Substitutions in a nanobody designed against a Clostridium ATP-cone protein

The target, an ATP-cone domain-containing protein from Clostridium: MNIIKKDGRIEEFKIEKLSTSLSNAASDLNFTLNKSYINIIAKDVEETLKSIRKDNGKTSSYEVIGVVIDTLKNEKFSDVLRAYVKYRK

The starting nanobody: DVQLVESGGGLVQPGGSLRLSCAASGFTLSGYIVGWFRQAPGKEREFIGAIRWGLGTKYYEVSEKGRFTISRDNSKNTLYLQMNSLRPEDTAVYYCAAQNLGGGNPGEEYWGQGTLVTVSS

A model of the two together, with the target as the first chain:
Amino acid sequence: MNIIKKDGRIEEFKIEKLSTSLSNAASDLNFTLNKSYINIIAKDVEETLKSIRKDNGKTSSYEVIGVVIDTLKNEKFSDVLRAYVKYRK
Amino acid sequence: DVQLVESGGGLVQPGGSLRLSCAASGFTLSGYIVGWFRQAPGKEREFIGAIRWGLGTKYYEVSEKGRFTISRDNSKNTLYLQMNSLRPEDTAVYYCAAQNLGGGNPGEEYWGQGTLVTVSS
């Protein structure tokens, strides 16, 4: 799964990178997330992106952000959602 | 006092089964994700699986799929791990951990002290 960035660069989607972003978002609000629980969220996002794009293999940074937000909403991970939204600003 | 207490560990023969319990006292799990982990001597702690308590959504680490089942009893505030077809490599201390991801106290996390499972002839 590849991400097309705003500047046209292509970057591989990595679970680790999303997990780090979620961890950093939480840290900005002074709480720490269990790494295994973050990885669950990141894996769910990856599976959703694959389902949307099927065999296309390409997504955008905006689509990734939207899927993260939807995943956190659907699972009622409200504290993580608030941190992630604030982190993206 | 707020705590998680694991129980149900013990000695079991290969091919056997055990059910572990993780009981929460002093708090409710409604805003938490609660999961099972294990750590064998000399190895890193492994994630087994978790449940989003409020919704009941279950997550499993792929490598443990099929042999281990997570369940809960909401009325007893207790998480369970049913382990079947046990192998010597399943020998470890088993822990539960709960983290608040949506209850208004961000990131609040509790760990149990662990229960030892030994799989041996």

The site combines target helix residues, including Y37, I40, D44, E75 and D79, with loop residues such as F31, N34 and F77. The binder meets it with its framework and three loops, CDR1 to CDR3. Numbering runs sequentially along each chain, not by an antibody scheme. All structures and effects on binding are a model's predictions, presumably reasonable but unmeasured.

Each mutant is made from and compared with the working design, the best binder so far. Its substitutions carry forward only if it improves on that design.

In the binder's CDR2, T57 grazes target E75. Will the target be bound less tightly after T57K? No, predicted binding is about equally tight. K57 forms a salt bridge with target D44, but an exposed ion pair may gain little over contact with water.

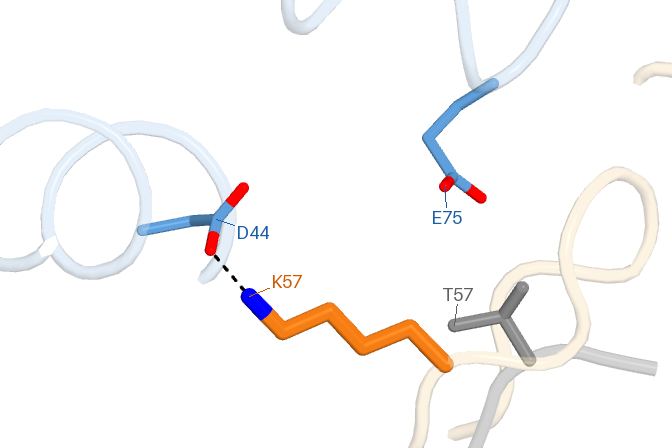
T57K near target D44 and E75, with the old side chain gray, the new one orange and target residues blue. The close-ups each come from a single predicted structure, whose polar contacts are dashed; only those that persist from model to model count as bonds in the text.

A50 in CDR2 rests against target Y37, and N100 in CDR3 brushes target D79. Does A50K/N100W compromise recognition of the target? Yes, predicted recognition suffers badly, and the binder cannot be placed reliably. Lysine may crowd target Y37, though the tryptophan could also be responsible.

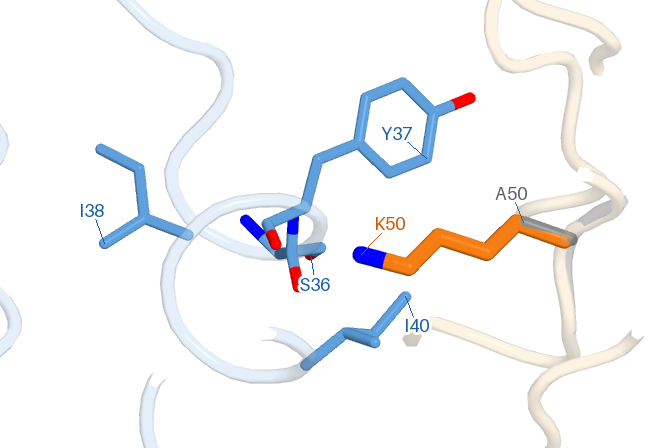
A50K laid onto the earlier design's pose, near target S36, Y37 and I40.

R52 in CDR2 hydrogen-bonds to the target backbone at E75 and K76 and lies against target F77. Could R52L cost the binder some of its grip? No, the predicted grip tightens, and R52L enters the working design. L52 meets target I40, D44, E75 and F77, while binder I33 gains contact with target I41 and F77. Leucine probably suits this partly hydrophobic patch better than a long, charged side chain.

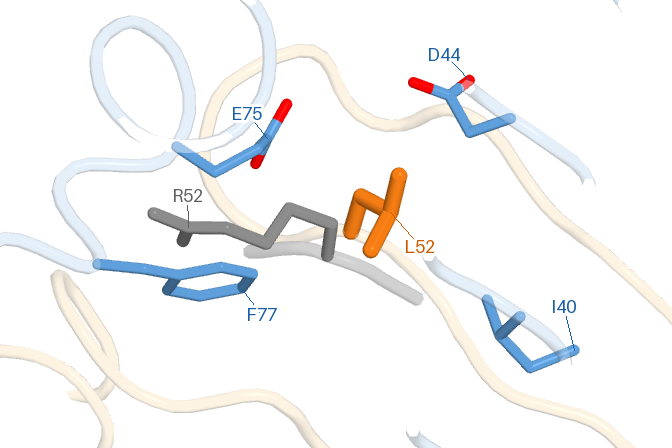
R52L among target I40, D44, E75 and F77, with the old binder laid onto the new pose.

Binder T57 now grazes target D44, and its neighbor K58 makes no lasting contact. Does T57K/K58T bind less well than the working design? No, it is predicted to bind better, and both substitutions are kept. K57 again pairs with target D44, while T58 has no steady partner. Since T57K alone made little difference earlier, the gain may come from K58T or from the new setting beside binder L52.

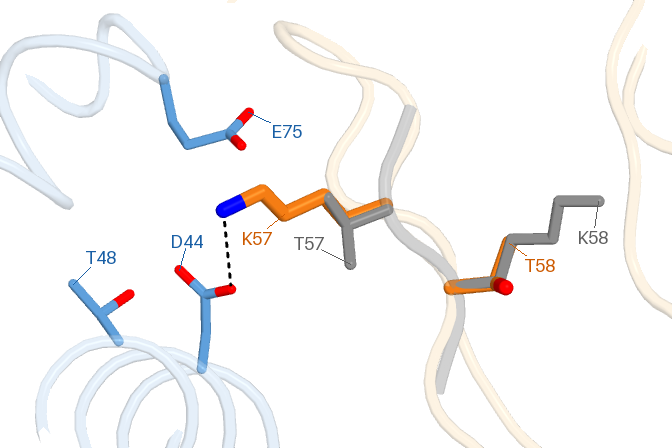
T57K/K58T with target D44, T48 and E75.

Y59 in CDR2 lies against target I40, K43 and D44, hydrogen-bonding to the last, and P106 in CDR3 rests on target F31 and D79. Will Y59F/P106Q let the binder engage more strongly? No, modelled engagement is far weaker. F59 keeps the packing but lacks the hydroxyl for the hydrogen bond, and Q106 scarcely reaches proline's partners. Either loss could matter.

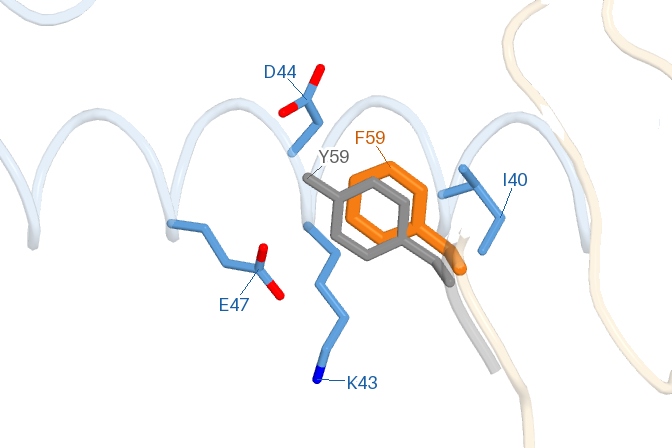
Y59F beside target I40, K43 and D44.

Imagine a binder differing only by G54K/G103R/P106T. Beforehand, G54 in CDR2 bonds through its backbone to target E75, G103 in CDR3 brushes target D79, and P106 sits against target F31 and D79. How would affinity compare? Predicted affinity is roughly unchanged. K54 adds packing against target E75 and K76, and T106 keeps proline's partners while hydrogen-bonding to target D79. These gains may be offset by R103 approaching the like charge of target R82, and by lost backbone bonds to target D79.

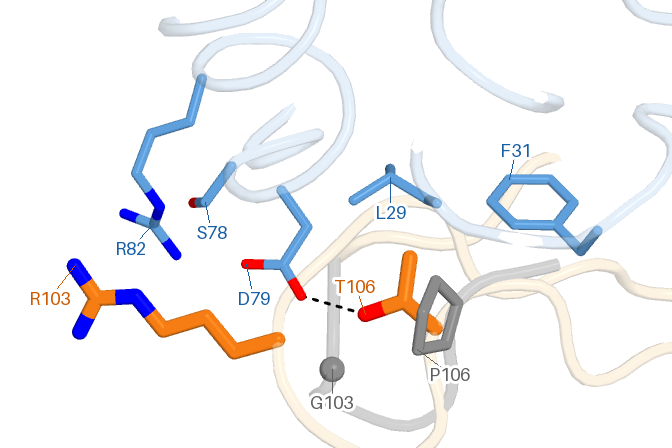
P106T and G103R near target F31, D79 and R82.

Binder L52 contacts target I40, D44, E75 and F77, while nearby L55 touches target E75 and bonds to it through the backbone. Will the target be bound less tightly after L52E/L55N? Yes, far less tightly in the prediction. N55 still hydrogen-bonds to target E75, but E52 gives up the hydrophobic contacts and brings negative charge close to target D44 and E75. Repulsion is a likely contributor.

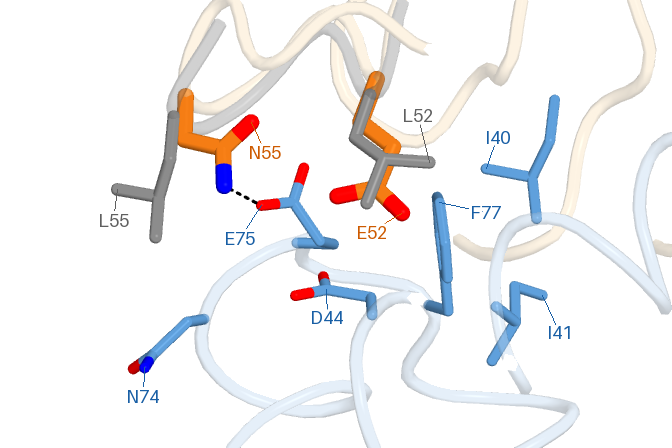
L52E/L55N among target I40, D44, E75 and F77.

In CDR1, S30 grazes target K76 and the backbone of G35 hydrogen-bonds to target Y37. In CDR3, G102 skims target K76 to D79. Does S30D/G35W/G102M compromise recognition? Yes, computed recognition is much poorer, with no dependable arrangement of the complex. Either glycine may occupy a space too small for its replacement.

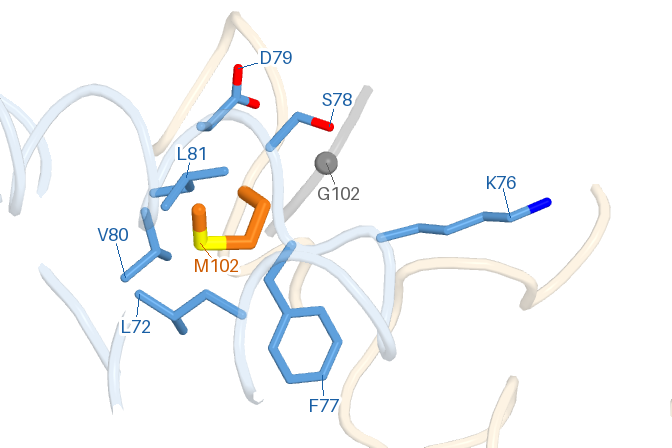
G102M laid onto the earlier design's pose, near target K76, F77, S78 and D79.

Binder G35, L55 and G104 make backbone hydrogen bonds to target Y37, E75 and D79, respectively. Could G35W/L55Q/G104Y loosen the grip? Yes, the predicted grip loosens greatly, and the new contacts are too uncertain to read. G35W is shared with the previous mutant, which casts suspicion on it without isolating it.

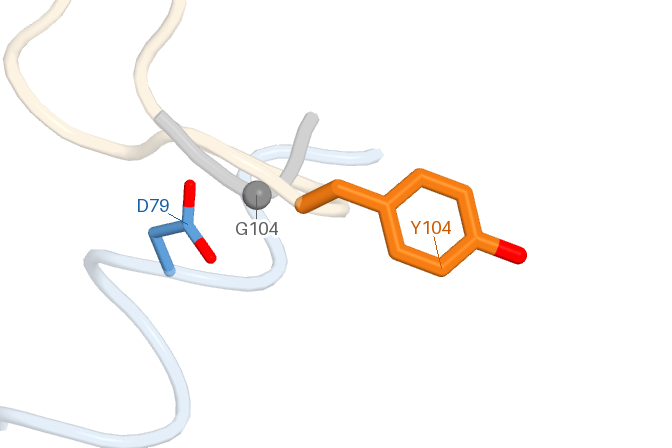
G104Y laid onto the earlier design's pose, beside target D79.

L101 in CDR3 nestles against target F77 and V80 and pairs with the target backbone from S78 to V80, while P106 meets target F31 and D79. Does L101G/P106G bind less well than the working design? Yes, it is expected to bind less well. G101 bonds to the target backbone at K76 and V80, but both positions lose their packing, and binder L52 loses contacts too. The glycines probably leave gaps and make the loop more mobile.

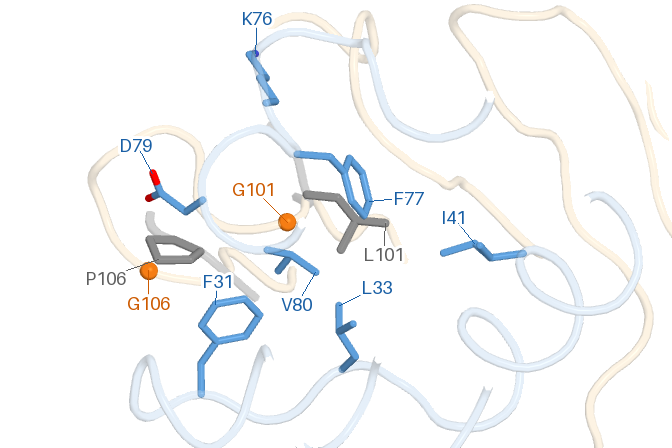
L101G/P106G with target F31, F77, D79 and V80.

Binder L52 sits among target I40, D44, E75 and F77, with L55 against target E75. Will L52M/L55S let the binder engage more strongly? No, about as strongly in the model. M52 keeps leucine's partners and adds target I41, while S55 trades packing for another hydrogen bond to target E75. Methionine seems a comparable filler for this patch.

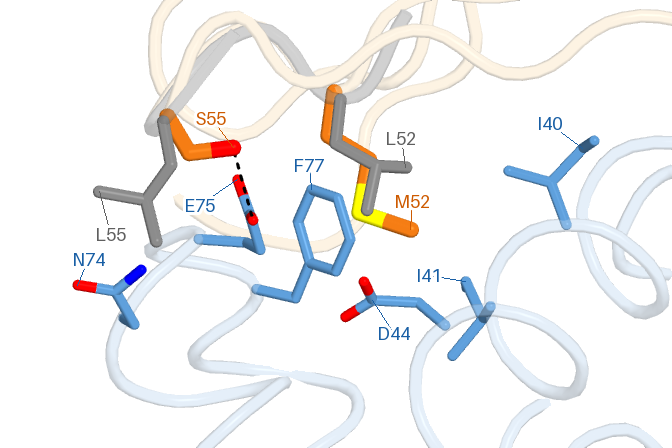
L52M/L55S among target I41, D44, E75 and F77.

Consider I33V/L52M/E108K. I33 in CDR1 touches target Y37 and I40, L52 occupies the patch just described, and E108 in CDR3 has no steady partner. How would affinity compare? Predicted affinity is higher, and all three substitutions join the working design. V33 contacts target Y37 and F77, M52 contacts target I41, D44, E75 and F77, and K108 remains unengaged. A better fit around target F77 is plausible, but the charge reversal may also contribute.

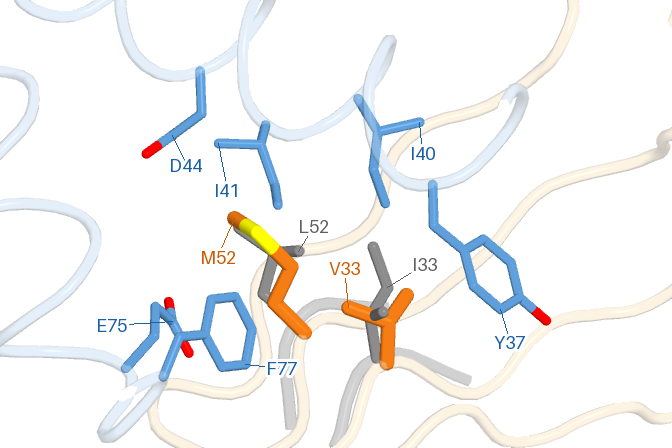
L52M and I33V near target Y37, I41 and F77.

Binder M52 now lies among target I41, D44, E75 and F77, and P106 still meets target F31 and D79. Will the target be bound less tightly after M52K/P106M? Yes, predicted binding weakens, even though K52 forms salt bridges with target D44 and E75. M106 reaches target L29 and F31. Partly burying a charge may cost more than the bridges repay, or the loop may miss proline's rigidity.

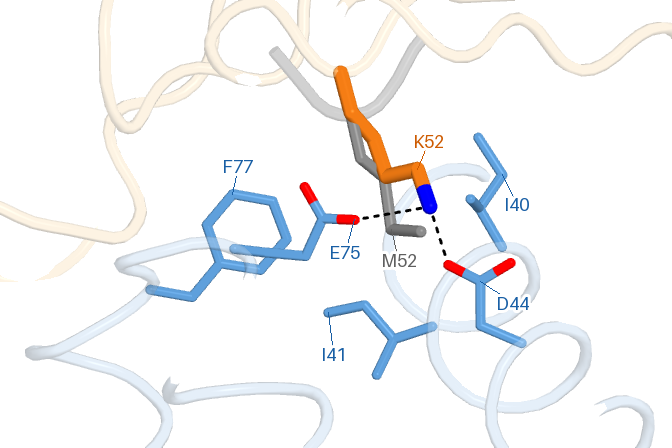
M52K among target I40, D44, E75 and F77.

Binder G35 has no side chain and hydrogen-bonds to target Y37 through its backbone. Does G35W alone compromise recognition? Yes, predicted recognition deteriorates sharply, and no trustworthy complex emerges. Tryptophan probably takes the space that target Y37 needs, and it could by itself account for both earlier mutants containing it.

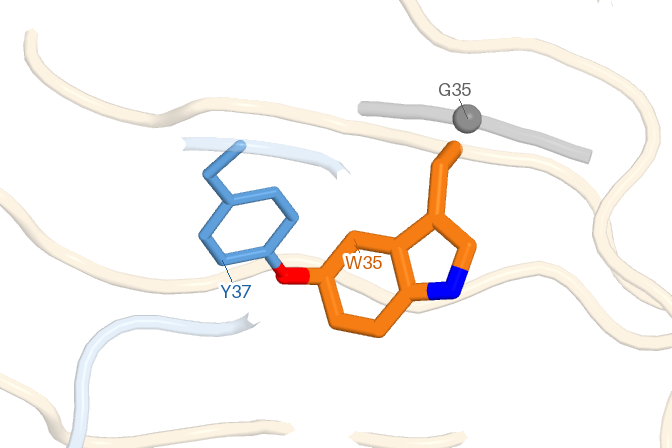
G35W beside target Y37.

Binder V33 touches target Y37 and F77, while G107 in CDR3 grazes target F31 and T32. Could V33A/G107E cost the binder some grip? Yes, the modelled grip is far looser. A33 no longer reaches target F77, framework F47 loses contact with target Y37, and E107 settles against target F31. Alanine may be too small, and glutamate may be a poor neighbor for an aromatic ring.

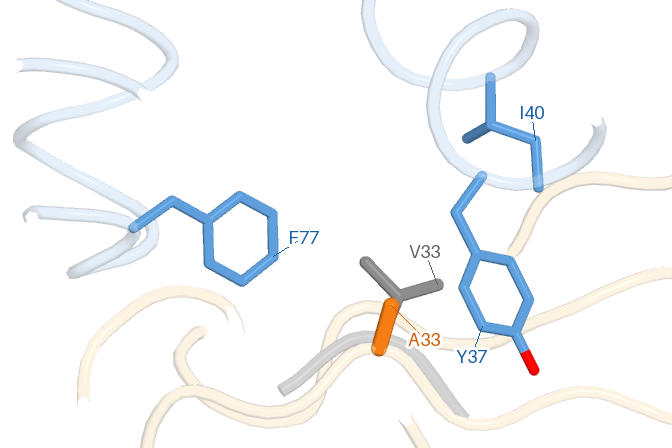
V33A with target Y37, I40 and F77.

In CDR3, the backbone of G104 hydrogen-bonds to target D79, and E109 hydrogen-bonds to target N34. Does G104A/E109Y bind less well than the working design? Yes, computed binding is weaker. Y109 keeps the bond to target N34 and adds packing, but binder positions 103 and 104 both lose their bonds to target D79. Alanine may disturb a turn that glycine allows.

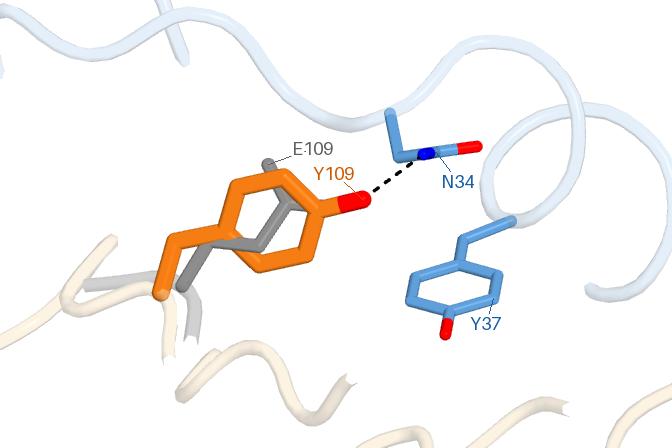
E109Y near target N34 and Y37.

G31 in CDR1 skims target E75 to F77, as G102 in CDR3 does target K76 to D79. Will G31M/G102L let the binder engage more strongly? No, predicted engagement is far weaker, and the binder's placement becomes uncertain. These light contacts may mark close approaches with no room for large side chains.

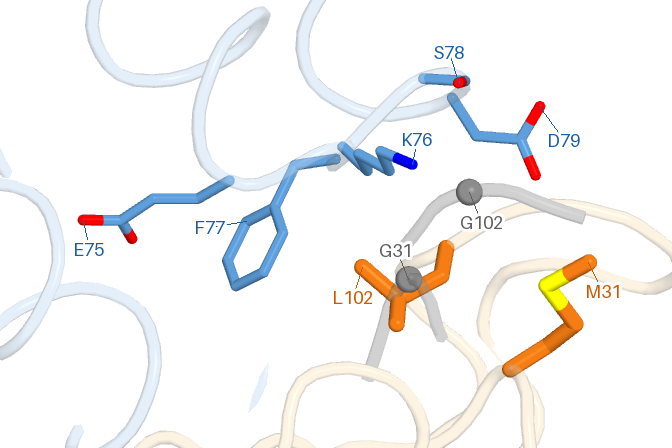
G102L and G31M near target E75, K76, F77 and D79.

Picture the mutant Y32I/G35Y/G104Y. Y32 in CDR1 brushes target F77, and the backbones of G35 and G104 bond to target Y37 and D79, respectively. How would affinity compare? Expected affinity is much lower, with no reliable structure to inspect. Tyrosine at binder position 35 plausibly obstructs the site as tryptophan seems to, although the other substitutions may add to the loss.

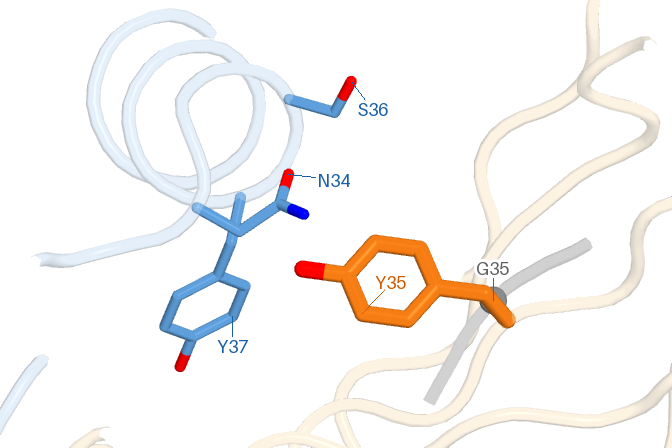
G35Y near target N34, S36 and Y37.

In CDR3, the backbone of G103 bonds to target D79, P106 rests on target F31 and D79, and E109 bonds to target N34. Will the target be bound less tightly after G103H/P106S/E109T? Yes, less tightly according to the prediction. S106 keeps proline's partners and adds a hydrogen bond to target D79, but H103 and T109 lose the bonds their predecessors made, which probably outweighs that gain.

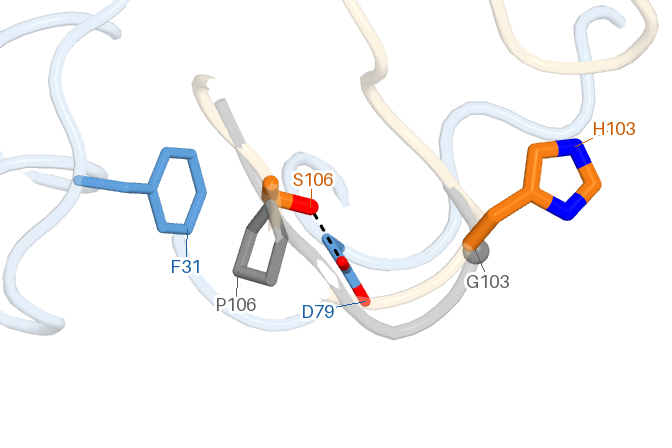
P106S and G103H beside target F31 and D79.

The best design overall carries I33V/R52M/T57K/K58T/E108K. It is predicted to bind far better than the starting nanobody, and its interface is modelled with confidence.

Its sequence: DVQLVESGGGLVQPGGSLRLSCAASGFTLSGYVVGWFRQAPGKEREFIGAIMWGLGKTYYEVSEKGRFTISRDNSKNTLYLQMNSLRPEDTAVYYCAAQNLGGGNPGKEYWGQGTLVTVSS

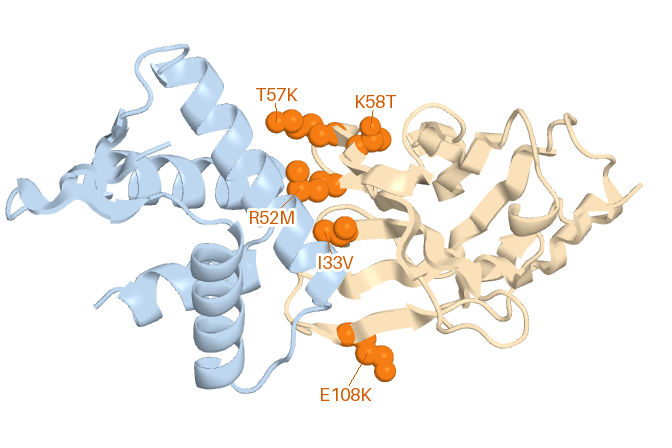
The whole final complex, with the target pale blue, the binder pale orange and side chains that differ from the start as orange spheres.

The predictions favor a binder that cradles target Y37 with V33, F37, F47, A50 and Q99, leaving room for it with glycine at 35. They favor leucine or methionine at binder position 52, against the patch around target F77. Polar partners lie alongside, with binder K57 and the Y59 hydroxyl meeting target D44. In CDR3, the favored arrangement has L101 against target F77 and V80, glycines at 103 and 104 bonding to target D79, E109 bonding to target N34, and proline, or perhaps threonine, at 106 against target F31.

The clearest thing to avoid is bulk at binder position 35. Charge at 52 also appears unfavorable, even when it makes salt bridges. With less certainty, because the substitutions come in combination, the predictions discourage shrinking V33 or L101, removing the Y59 hydroxyl, and enlarging the binder's small, closely placed residues at 31, 50, 102, 104 and 107.